Student: The target is a T2SS/T4P/T4SS family ATPase from an unclassified Mesorhizobium, possibly just one domain: MSEIAINRPGELFIERLGAKEMEHVVKREVTPGWIRHISTGVASATNQVINEEKPVLSAALPSGERIQCILPPAAPEGGAISIRKQVIMDMSLAAYKDLGAFEDT

The starting nanobody, numbered sequentially: QVQLQESGGGLVQAGGSLRLSCAASGSSSDDGIMTWYRQAPGKQREWVATMFSEELLRYASSVEGRFTLSRDNAKNTVYLQMNSLKPEDTAVYYCNLQRRGRDYWGQGTQVTVSS

Modelled complex:
């Protein structure tokens, strides 16, 4: 299963298929404003509302990802996002040789 | 078809405790996020607490340390344990389920904290 977690601005945690632990990535581009922009975009795309009075949102994106968005006051450090990709194995021709490892996940 | 039913509200003296329940029917509550909101008369609805999962719980600063979320999966029910209640906690409490891009609301339960 693939997941991206932003627990606070400035960083990401990434879970790759087959990994035992999440990879920590520092990303200064993930600002409070960036998180709010993504969150309000998700809300608009799914005909929902996210704001100070309703600071949490969960949605399924058209591309198949599940996303959860958290804004202040629920995320006082400036916001949080969780993105979980639907695990649909990519069966490209190049990936065919790896089918054995794919079946273990 | 998804229905939420709150219960456990009532009248209690300051410093007392109540446990609110939000029972879901027509869908599993663990396939979405469960949130408690509250609204006092004449005020905006206020976010109180959210269970994203049993491992990811968030609380408003005004209730953190006093309120605790928990879940009983067999009953498809989320609880809000409210301790050390204050008159400021007086409100109608609503549970909300966000599942697959939809919001479901209960009818609310009154909590009144006296003196």
């Amino acid at each position: 299963m693939s997941e991206i977690a932003i627990n606070r601005p400035g960083e990401l945690f990434i879970e790759r298929l087959g990994a035992k632990e999440m990879e920590h990535v520092v990303k200064r581009e993930v600002t409070p404003g960036w998180i709010r922009h993504i969150s309000t975009g998700v809300a608009s795309a799914t005909n929902q509302v996210i704001n100070e009075e309703k600071p949490v949102l969960s949605a399924a994106l058209p591309s198949g990802e599940r996303i959860q968005c958290i804004l202040p006051p629920a995320a006082p450090e400036g916001g949080a996002i969780s993105i979980r990709k639907q695990v649909i194995m990519d069966m490209s021709l190049a990936a065919y040789k790896d089918l054995g490892a794919f079946e273990d996940t | 078809q998804v229905q939420l039913q709150e219960s456990g509200g009532g009248l209690v003296q300051a410093g007392g405790s109540l446990r609110l329940s939000c029972a879901a029917s027509g869908s599993s509550s663990d396939d979405g996020i469960m949130t408690w909101y509250r609204q006092a008369p004449g005020k905006q609805r206020e976010w109180v607490a959210t269970m994203f999962s049993e491992e990811l719980l968030r609380y408003a600063s005004s209730v953190e340390g006093r309120f605790t979320l928990s879940r009983d999966n067999a009953k498809n029910t989320v609880y809000l344990q409210m301790n050390s209640l204050k008159p400021e906690d007086t409100a109608v409490y609503y549970c909300n389920l966000q599942r697959r891009g939809r919001d479901y609301w209960g009818q609310g339960t009154q909590v009144t904290v006296s003196s």

All structures and outcomes here come from computational predictions of the interface, not from measurements.

Do I33N, F52M and G101Y together make a better or a worse binder?

Tutor: A worse one, by prediction. Originally, I33 in CDR1 rests against the target's S58, and F52 in CDR2 against its V56, Q68 and I70. G101 in CDR3 hardly makes contact. The candidate has no reliable pose, so the cause is unclear, and the starting design remains the incumbent.

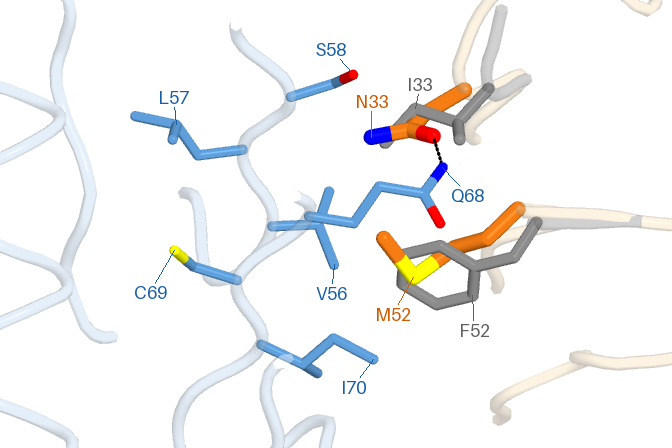
F52M and I33N near target V56, S58, Q68 and I70, with old side chains gray, new ones orange and target residues blue. In every panel, a dashed line is a polar contact in that particular model; the text goes by what most predictions agree on, which may be fewer bonds.

Student: Would it bind better or worse after T50R and G101F?

Tutor: Worse, the model suggests. T50 in CDR2 lies against the target's V56, a hydrophobic neighbor that may not suit a long, charged arginine. Phenylalanine also adds bulk at 101, and with no dependable pose, either could be responsible.

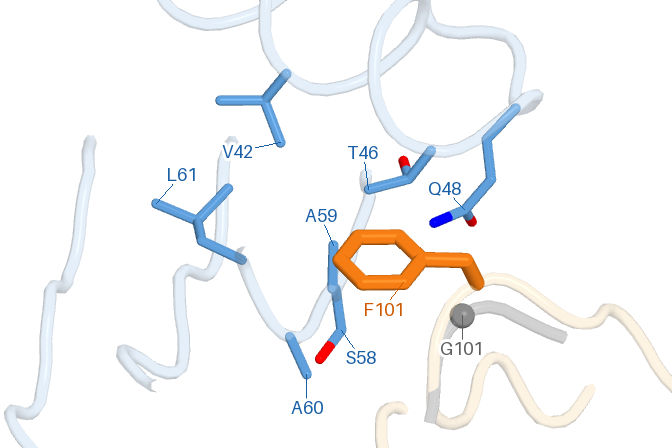
G101F laid onto the earlier pose, near target T46, Q48 and S58.

Student: What is the expected outcome of F52L and R58K?

Tutor: Probably diminished binding. Leucine replaces the ring at 52, while CDR2 loses an arginine that touches the target's I70 and hydrogen bonds to its A74 backbone. Both changes look conservative, yet no convincing pose emerges.

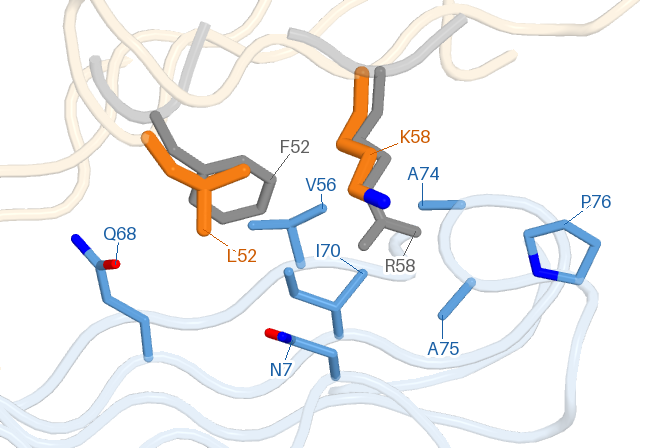
F52L and R58K near target V56, I70 and A74.

Student: Is the D31P, F52Y and R100Q variant a gain or a loss?

Tutor: A predicted loss. Proline cannot keep the salt bridge from D31 in CDR1 to the target's R66, and tyrosine adds a hydroxyl at 52. R100 in CDR3 has no steady contact to lose. The pose is uncertain, so the broken bridge is only a suspect.

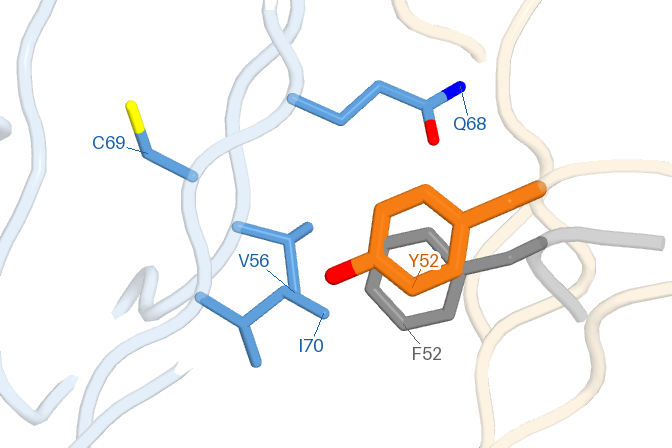
F52Y near target V56, Q68 and I70.

Student: Do I33L and D103E make a better or a worse binder?

Tutor: A better one, as modelled, and the new incumbent. Where isoleucine meets only the target's S58, leucine also reaches V56, L57 and Q68, perhaps because it branches farther from the backbone. E103 in CDR3 keeps the salt bridge to target K54, while framework Q44 loses its hydrogen bond to target E53. The broader packing is a plausible, though not isolated, cause.

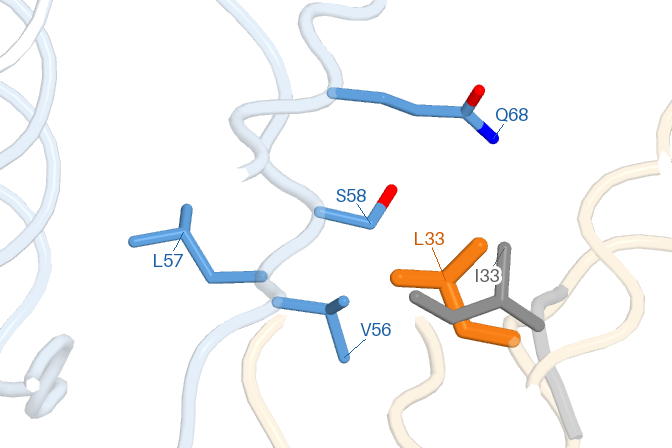
I33L near target V56, L57, S58 and Q68.

Student: Would it bind better or worse after Q98Y and E103G?

Tutor: Far worse, by prediction, with no trustworthy pose. In CDR3, Q98 hydrogen bonds to the target's V56 backbone and E103 pairs with its K54. Removing the amide and the charge together may strip this loop of its anchors.

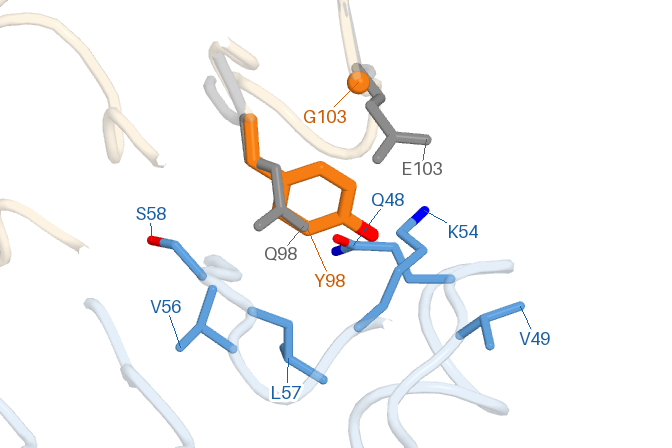
Q98Y and E103G laid onto the earlier pose, near target K54 and V56.

Student: What is the expected outcome of L33W and T35V?

Tutor: Probably much diminished binding. Tryptophan may be too large for leucine's place against the target's V56 through S58. T35, also in CDR1, only grazes target V56, but without a settled pose I cannot clear it of blame.

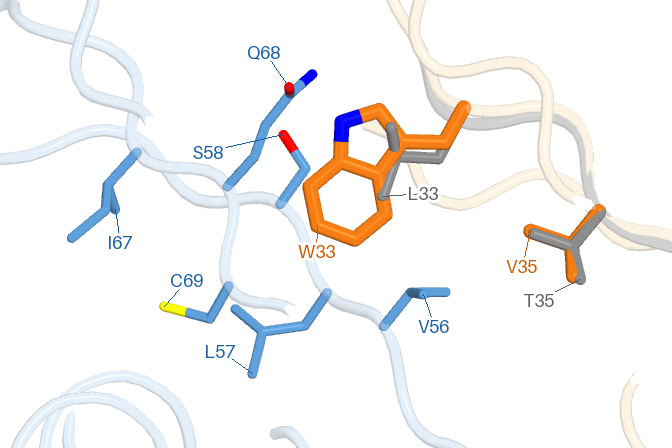
L33W and T35V laid onto the earlier pose, near target V56, S58 and Q68.

Student: Is F52M with R58E a gain or a loss?

Tutor: A large predicted loss. The ring at 52 goes, and glutamate reverses the charge at 58 and cannot donate arginine's hydrogen bond to the target's A74 backbone. No reliable pose shows which matters more.

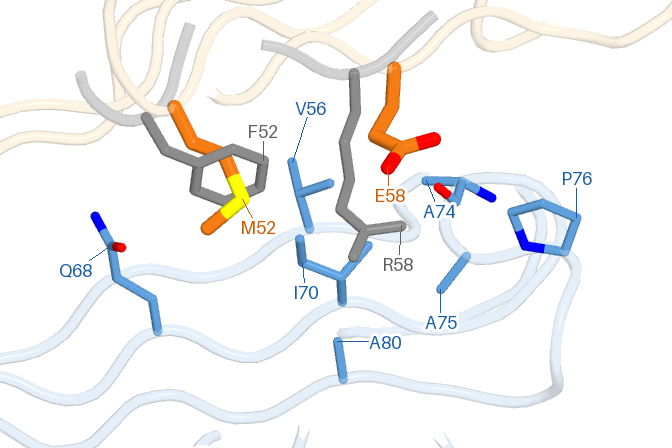
F52M and R58E near target V56, I70 and A74.

Student: Do L33Q and F52W make a better or a worse binder?

Tutor: A much worse one, as computed. Both positions lie against the target's V56 and Q68. A polar amide at one and a larger ring at the other could spoil that shared packing, though the candidate's placement is uncertain.

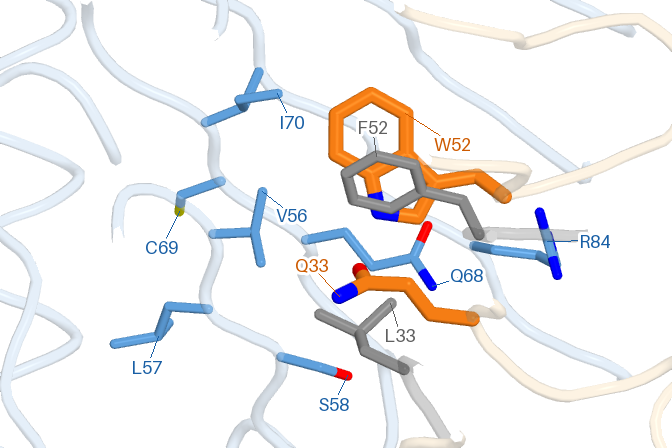
F52W and L33Q near target V56, Q68 and I70.

Student: Would it bind better or worse after F52T and R100G?

Tutor: Better, the model suggests, so this becomes the incumbent. Threonine gives up the ring's packing and only skims the target's Q68 and I70, while G100 brushes its S58 through A60. Elsewhere, binder S53 gains a hydrogen bond to target Q68 and binder D31 pairs with R66, though binder E54 approaches the like-charged E3. Smaller residues may let the loops settle differently, but neither change is tested alone.

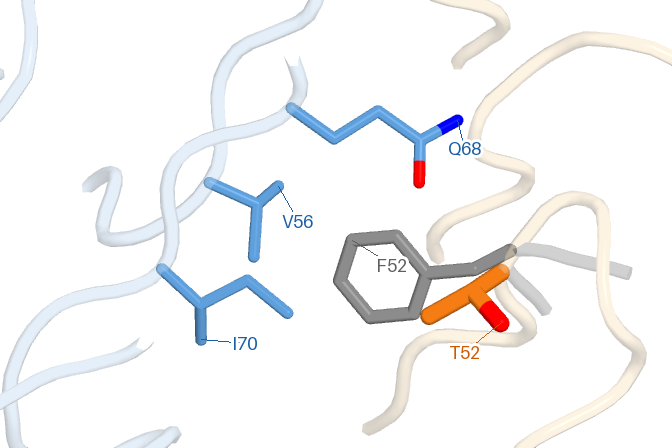
F52T near target V56, Q68 and I70.

Student: What is the expected outcome of D31H and S53R?

Tutor: Probably unchanged binding, so the incumbent stays. Histidine loses the salt bridge to the target's R66. In CDR2, arginine replaces serine's hydrogen bond to target Q68 with packing and a backbone hydrogen bond, and also bonds to target S58, but it brings positive charge near R84. Gains and losses seem to cancel.

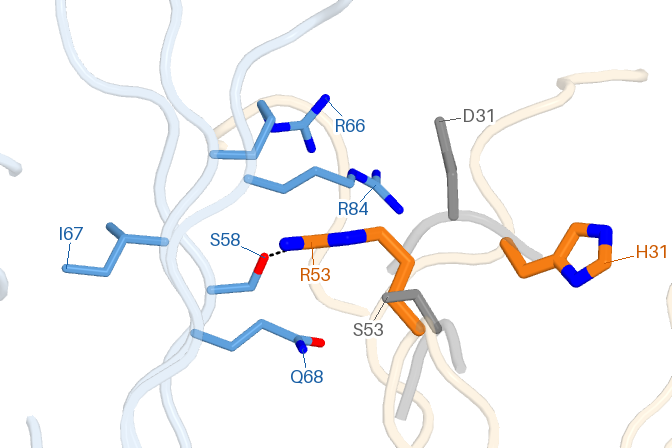
S53R and D31H near target S58, R66, Q68 and R84.

Student: Is S53M with E54L a gain or a loss?

Tutor: A predicted gain, and we carry it forward. Methionine spreads across the target's R66, Q68, S82, I83 and R84, with backbone hydrogen bonds to Q68 and R84. Leucine gives up glutamate's salt bridge to target R84, but ends the likely repulsion from E3 and nestles against E3, A5 and S82. Even charged residues have hydrocarbon stems, which may explain why hydrophobic side chains suit these strands.

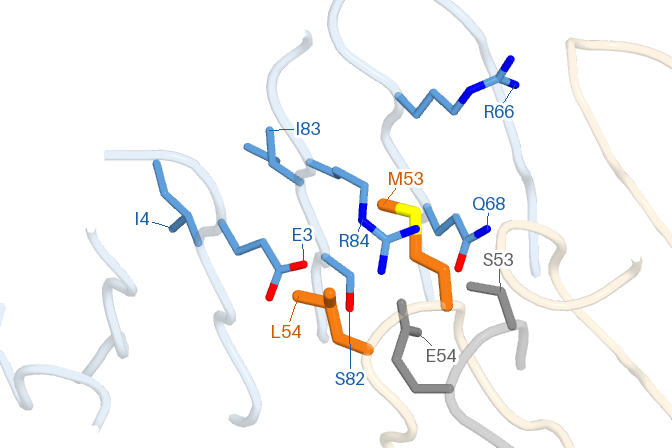
S53M and E54L near target E3, R66, Q68, S82 and R84.

Student: Do M53I and L54D make a better or a worse binder?

Tutor: A far worse one, by prediction. Shorter, branched isoleucine keeps only the packing on the target's Q68. Aspartate forms a salt bridge to target R84, but loses leucine's packing and puts negative charge beside E3 again. The bridge apparently cannot repay those losses.

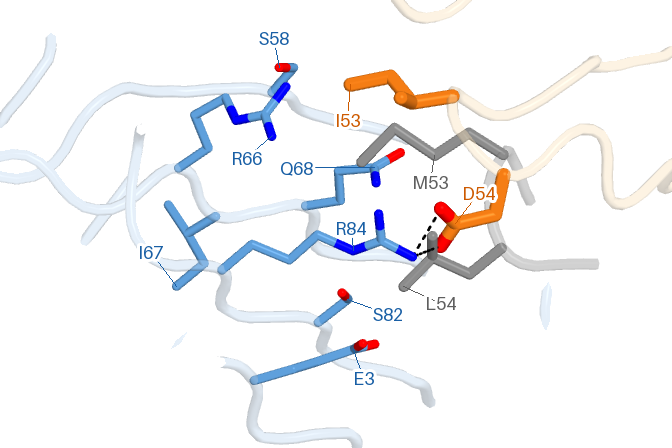
M53I and L54D near target E3, Q68, S82 and R84.

Student: Would it bind better or worse after L33Y and L54G?

Tutor: Much worse, as modelled. Tyrosine may crowd the target's V56 and Q68, while glycine has no side chain to cover its E3, A5 and S82. Both explanations are guesses, since no firm pose results.

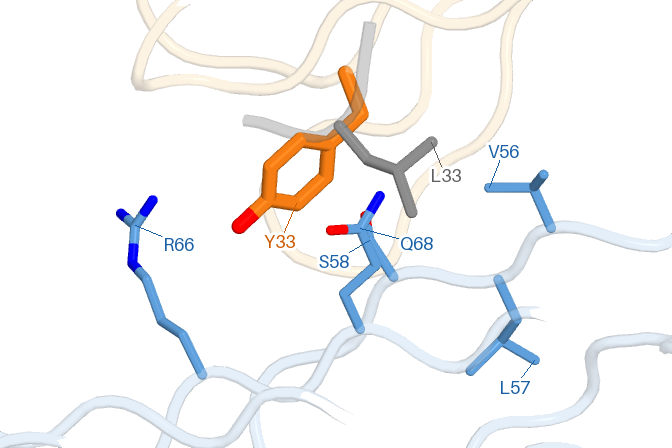
L33Y near target V56, L57, S58 and Q68.

Student: What is the expected outcome of G32I and M53F?

Tutor: Probably diminished binding. Position 32 in CDR1 goes from grazing the target's Q68 to a backbone hydrogen bond with it. Phenylalanine covers the same residues as methionine but loses the backbone bond to target R84, which gains a salt bridge from binder D31. These contacts do not clearly explain the decline.

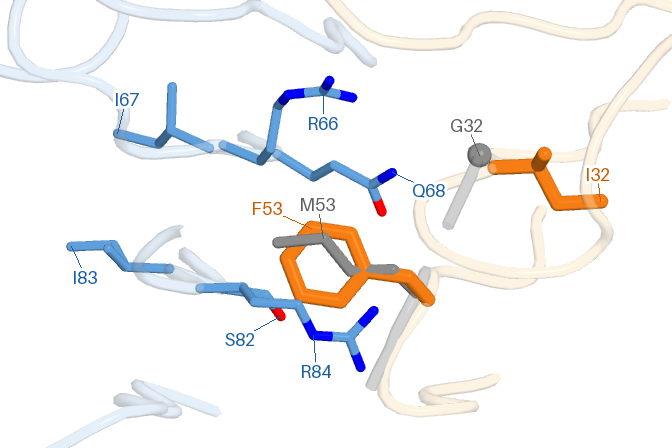
M53F and G32I near target R66, Q68, S82 and R84.

Student: Is G32Y with Q98W a gain or a loss?

Tutor: A predicted loss. Y32 gains a backbone hydrogen bond to the target's Q68. Tryptophan leans on target Q48 and S58, but forfeits glutamine's contact with L57 and its hydrogen bonds to the V56 and S58 backbone. That strand may prefer a slim polar partner, though bulk at 32 could also hurt.

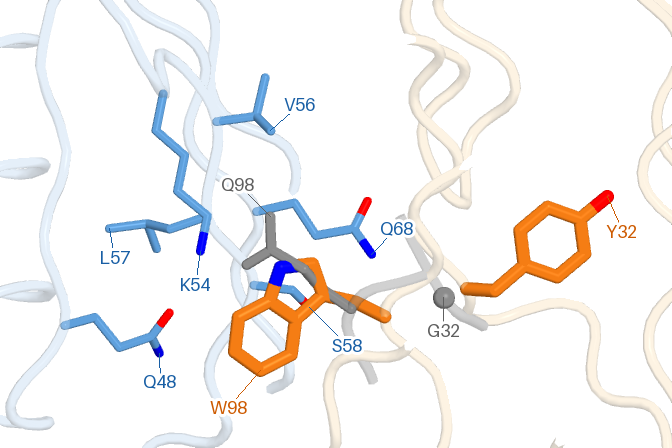
Q98W and G32Y near target Q48, V56, S58 and Q68.

Student: Do R58K, Y59M and G101A make a better or a worse binder?

Tutor: A better one, as computed, and it takes over as incumbent. By now R58 bonds to the target's N7 backbone and pairs with its E77. Lysine keeps both, adds a hydrogen bond to N7, and rests against target I70 and A75. M59 in CDR2 makes no steady contact, A101 stays marginal, and binder Q98 loses its bond to V56. R58K appeared in a losing candidate alongside F52L, so context may matter.

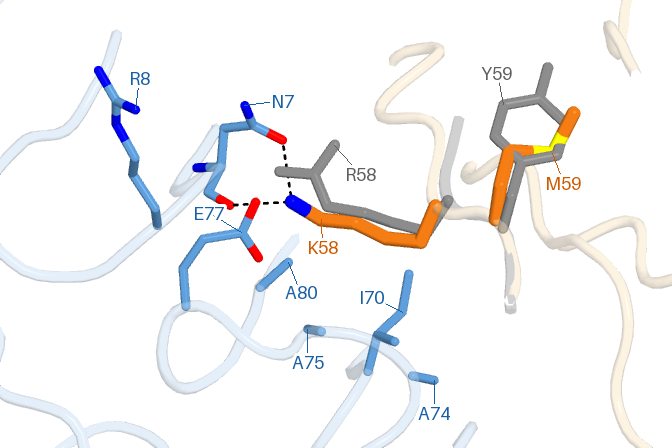
R58K and Y59M near target N7, I70, A75 and E77.

Student: Would it bind better or worse after M53I and L56R?

Tutor: Far worse, the model suggests, with no dependable pose. Isoleucine may again fall short of methionine's reach, and arginine puts a charge where L56 in CDR2 lies against the target's A5 and N7. Their shares cannot be separated.

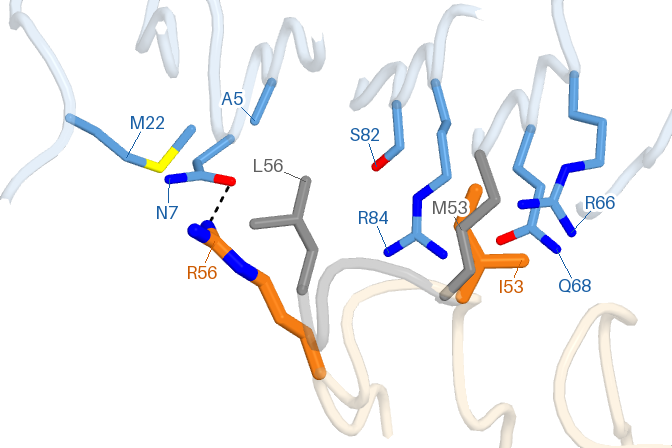
M53I and L56R near target A5, N7, Q68 and R84.

Student: What is the expected outcome of S29I and G32A?

Tutor: Probably improved binding, and both changes stay. Position 29 has no steady contact before or after, and alanine, like glycine, only brushes the target's Q68. However, binder D30 gains a salt bridge and a backbone hydrogen bond to target R84, so the changes may act indirectly by shaping CDR1.

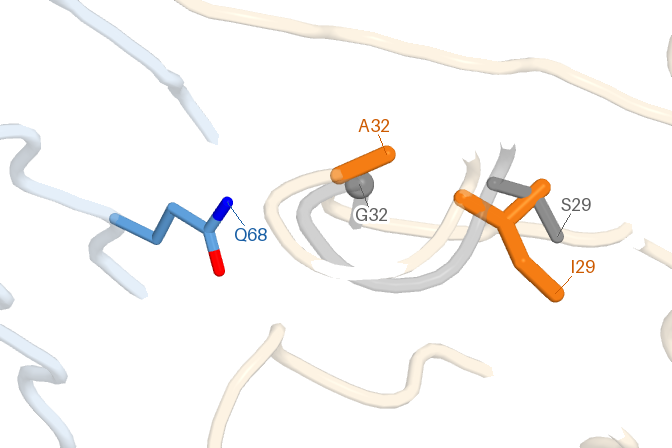
G32A and S29I, with target Q68.

Student: Which design is best overall?

Tutor: That one, which is predicted to bind far better than the start and has a confidently modelled interface: QVQLQESGGGLVQAGGSLRLSCAASGSSIDDALMTWYRQAPGKQREWVATMTMLELLKMASSVEGRFTLSRDNAKNTVYLQMNSLKPEDTAVYYCNLQRGAREYWGQGTQVTVSS

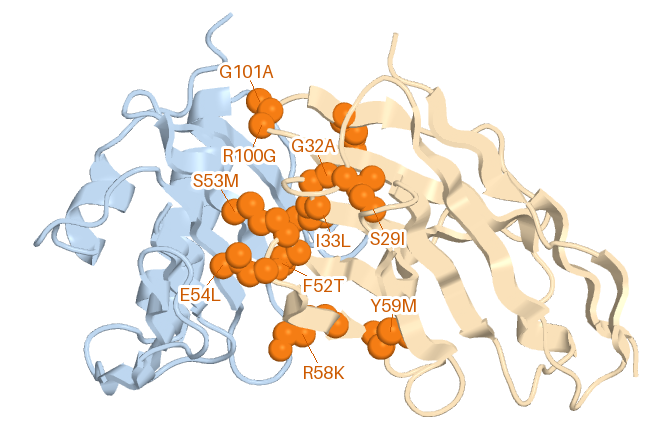
The whole final complex, with the target pale blue, the binder pale orange and side chains that differ from the start as orange spheres.

Student: What does this target want from a binder?

Tutor: The predictions favor hydrophobic coverage of its strands: binder L33 against target V56 and Q68, flexible M53 across R66, Q68 and S82 through R84, L54 against E3 and A5, and L56 against A5 and N7. Small threonines at binder 50 and 52 meet target I70, and framework W47 covers P55 and A74.

Around that, they favor matched polar partners: binder D30 and D31 for target R84 and R66, E103 for target K54, and K58 for target N7. In CDR3, Q98 and the backbone of G100 sit against target S58.

They disfavor aromatic or polar residues at binder 33, large rings at 32 and 98, isoleucine at 53, acids at 54 and 58, and arginine at 50 or 56. Every candidate combines changes, so these preferences remain inferences.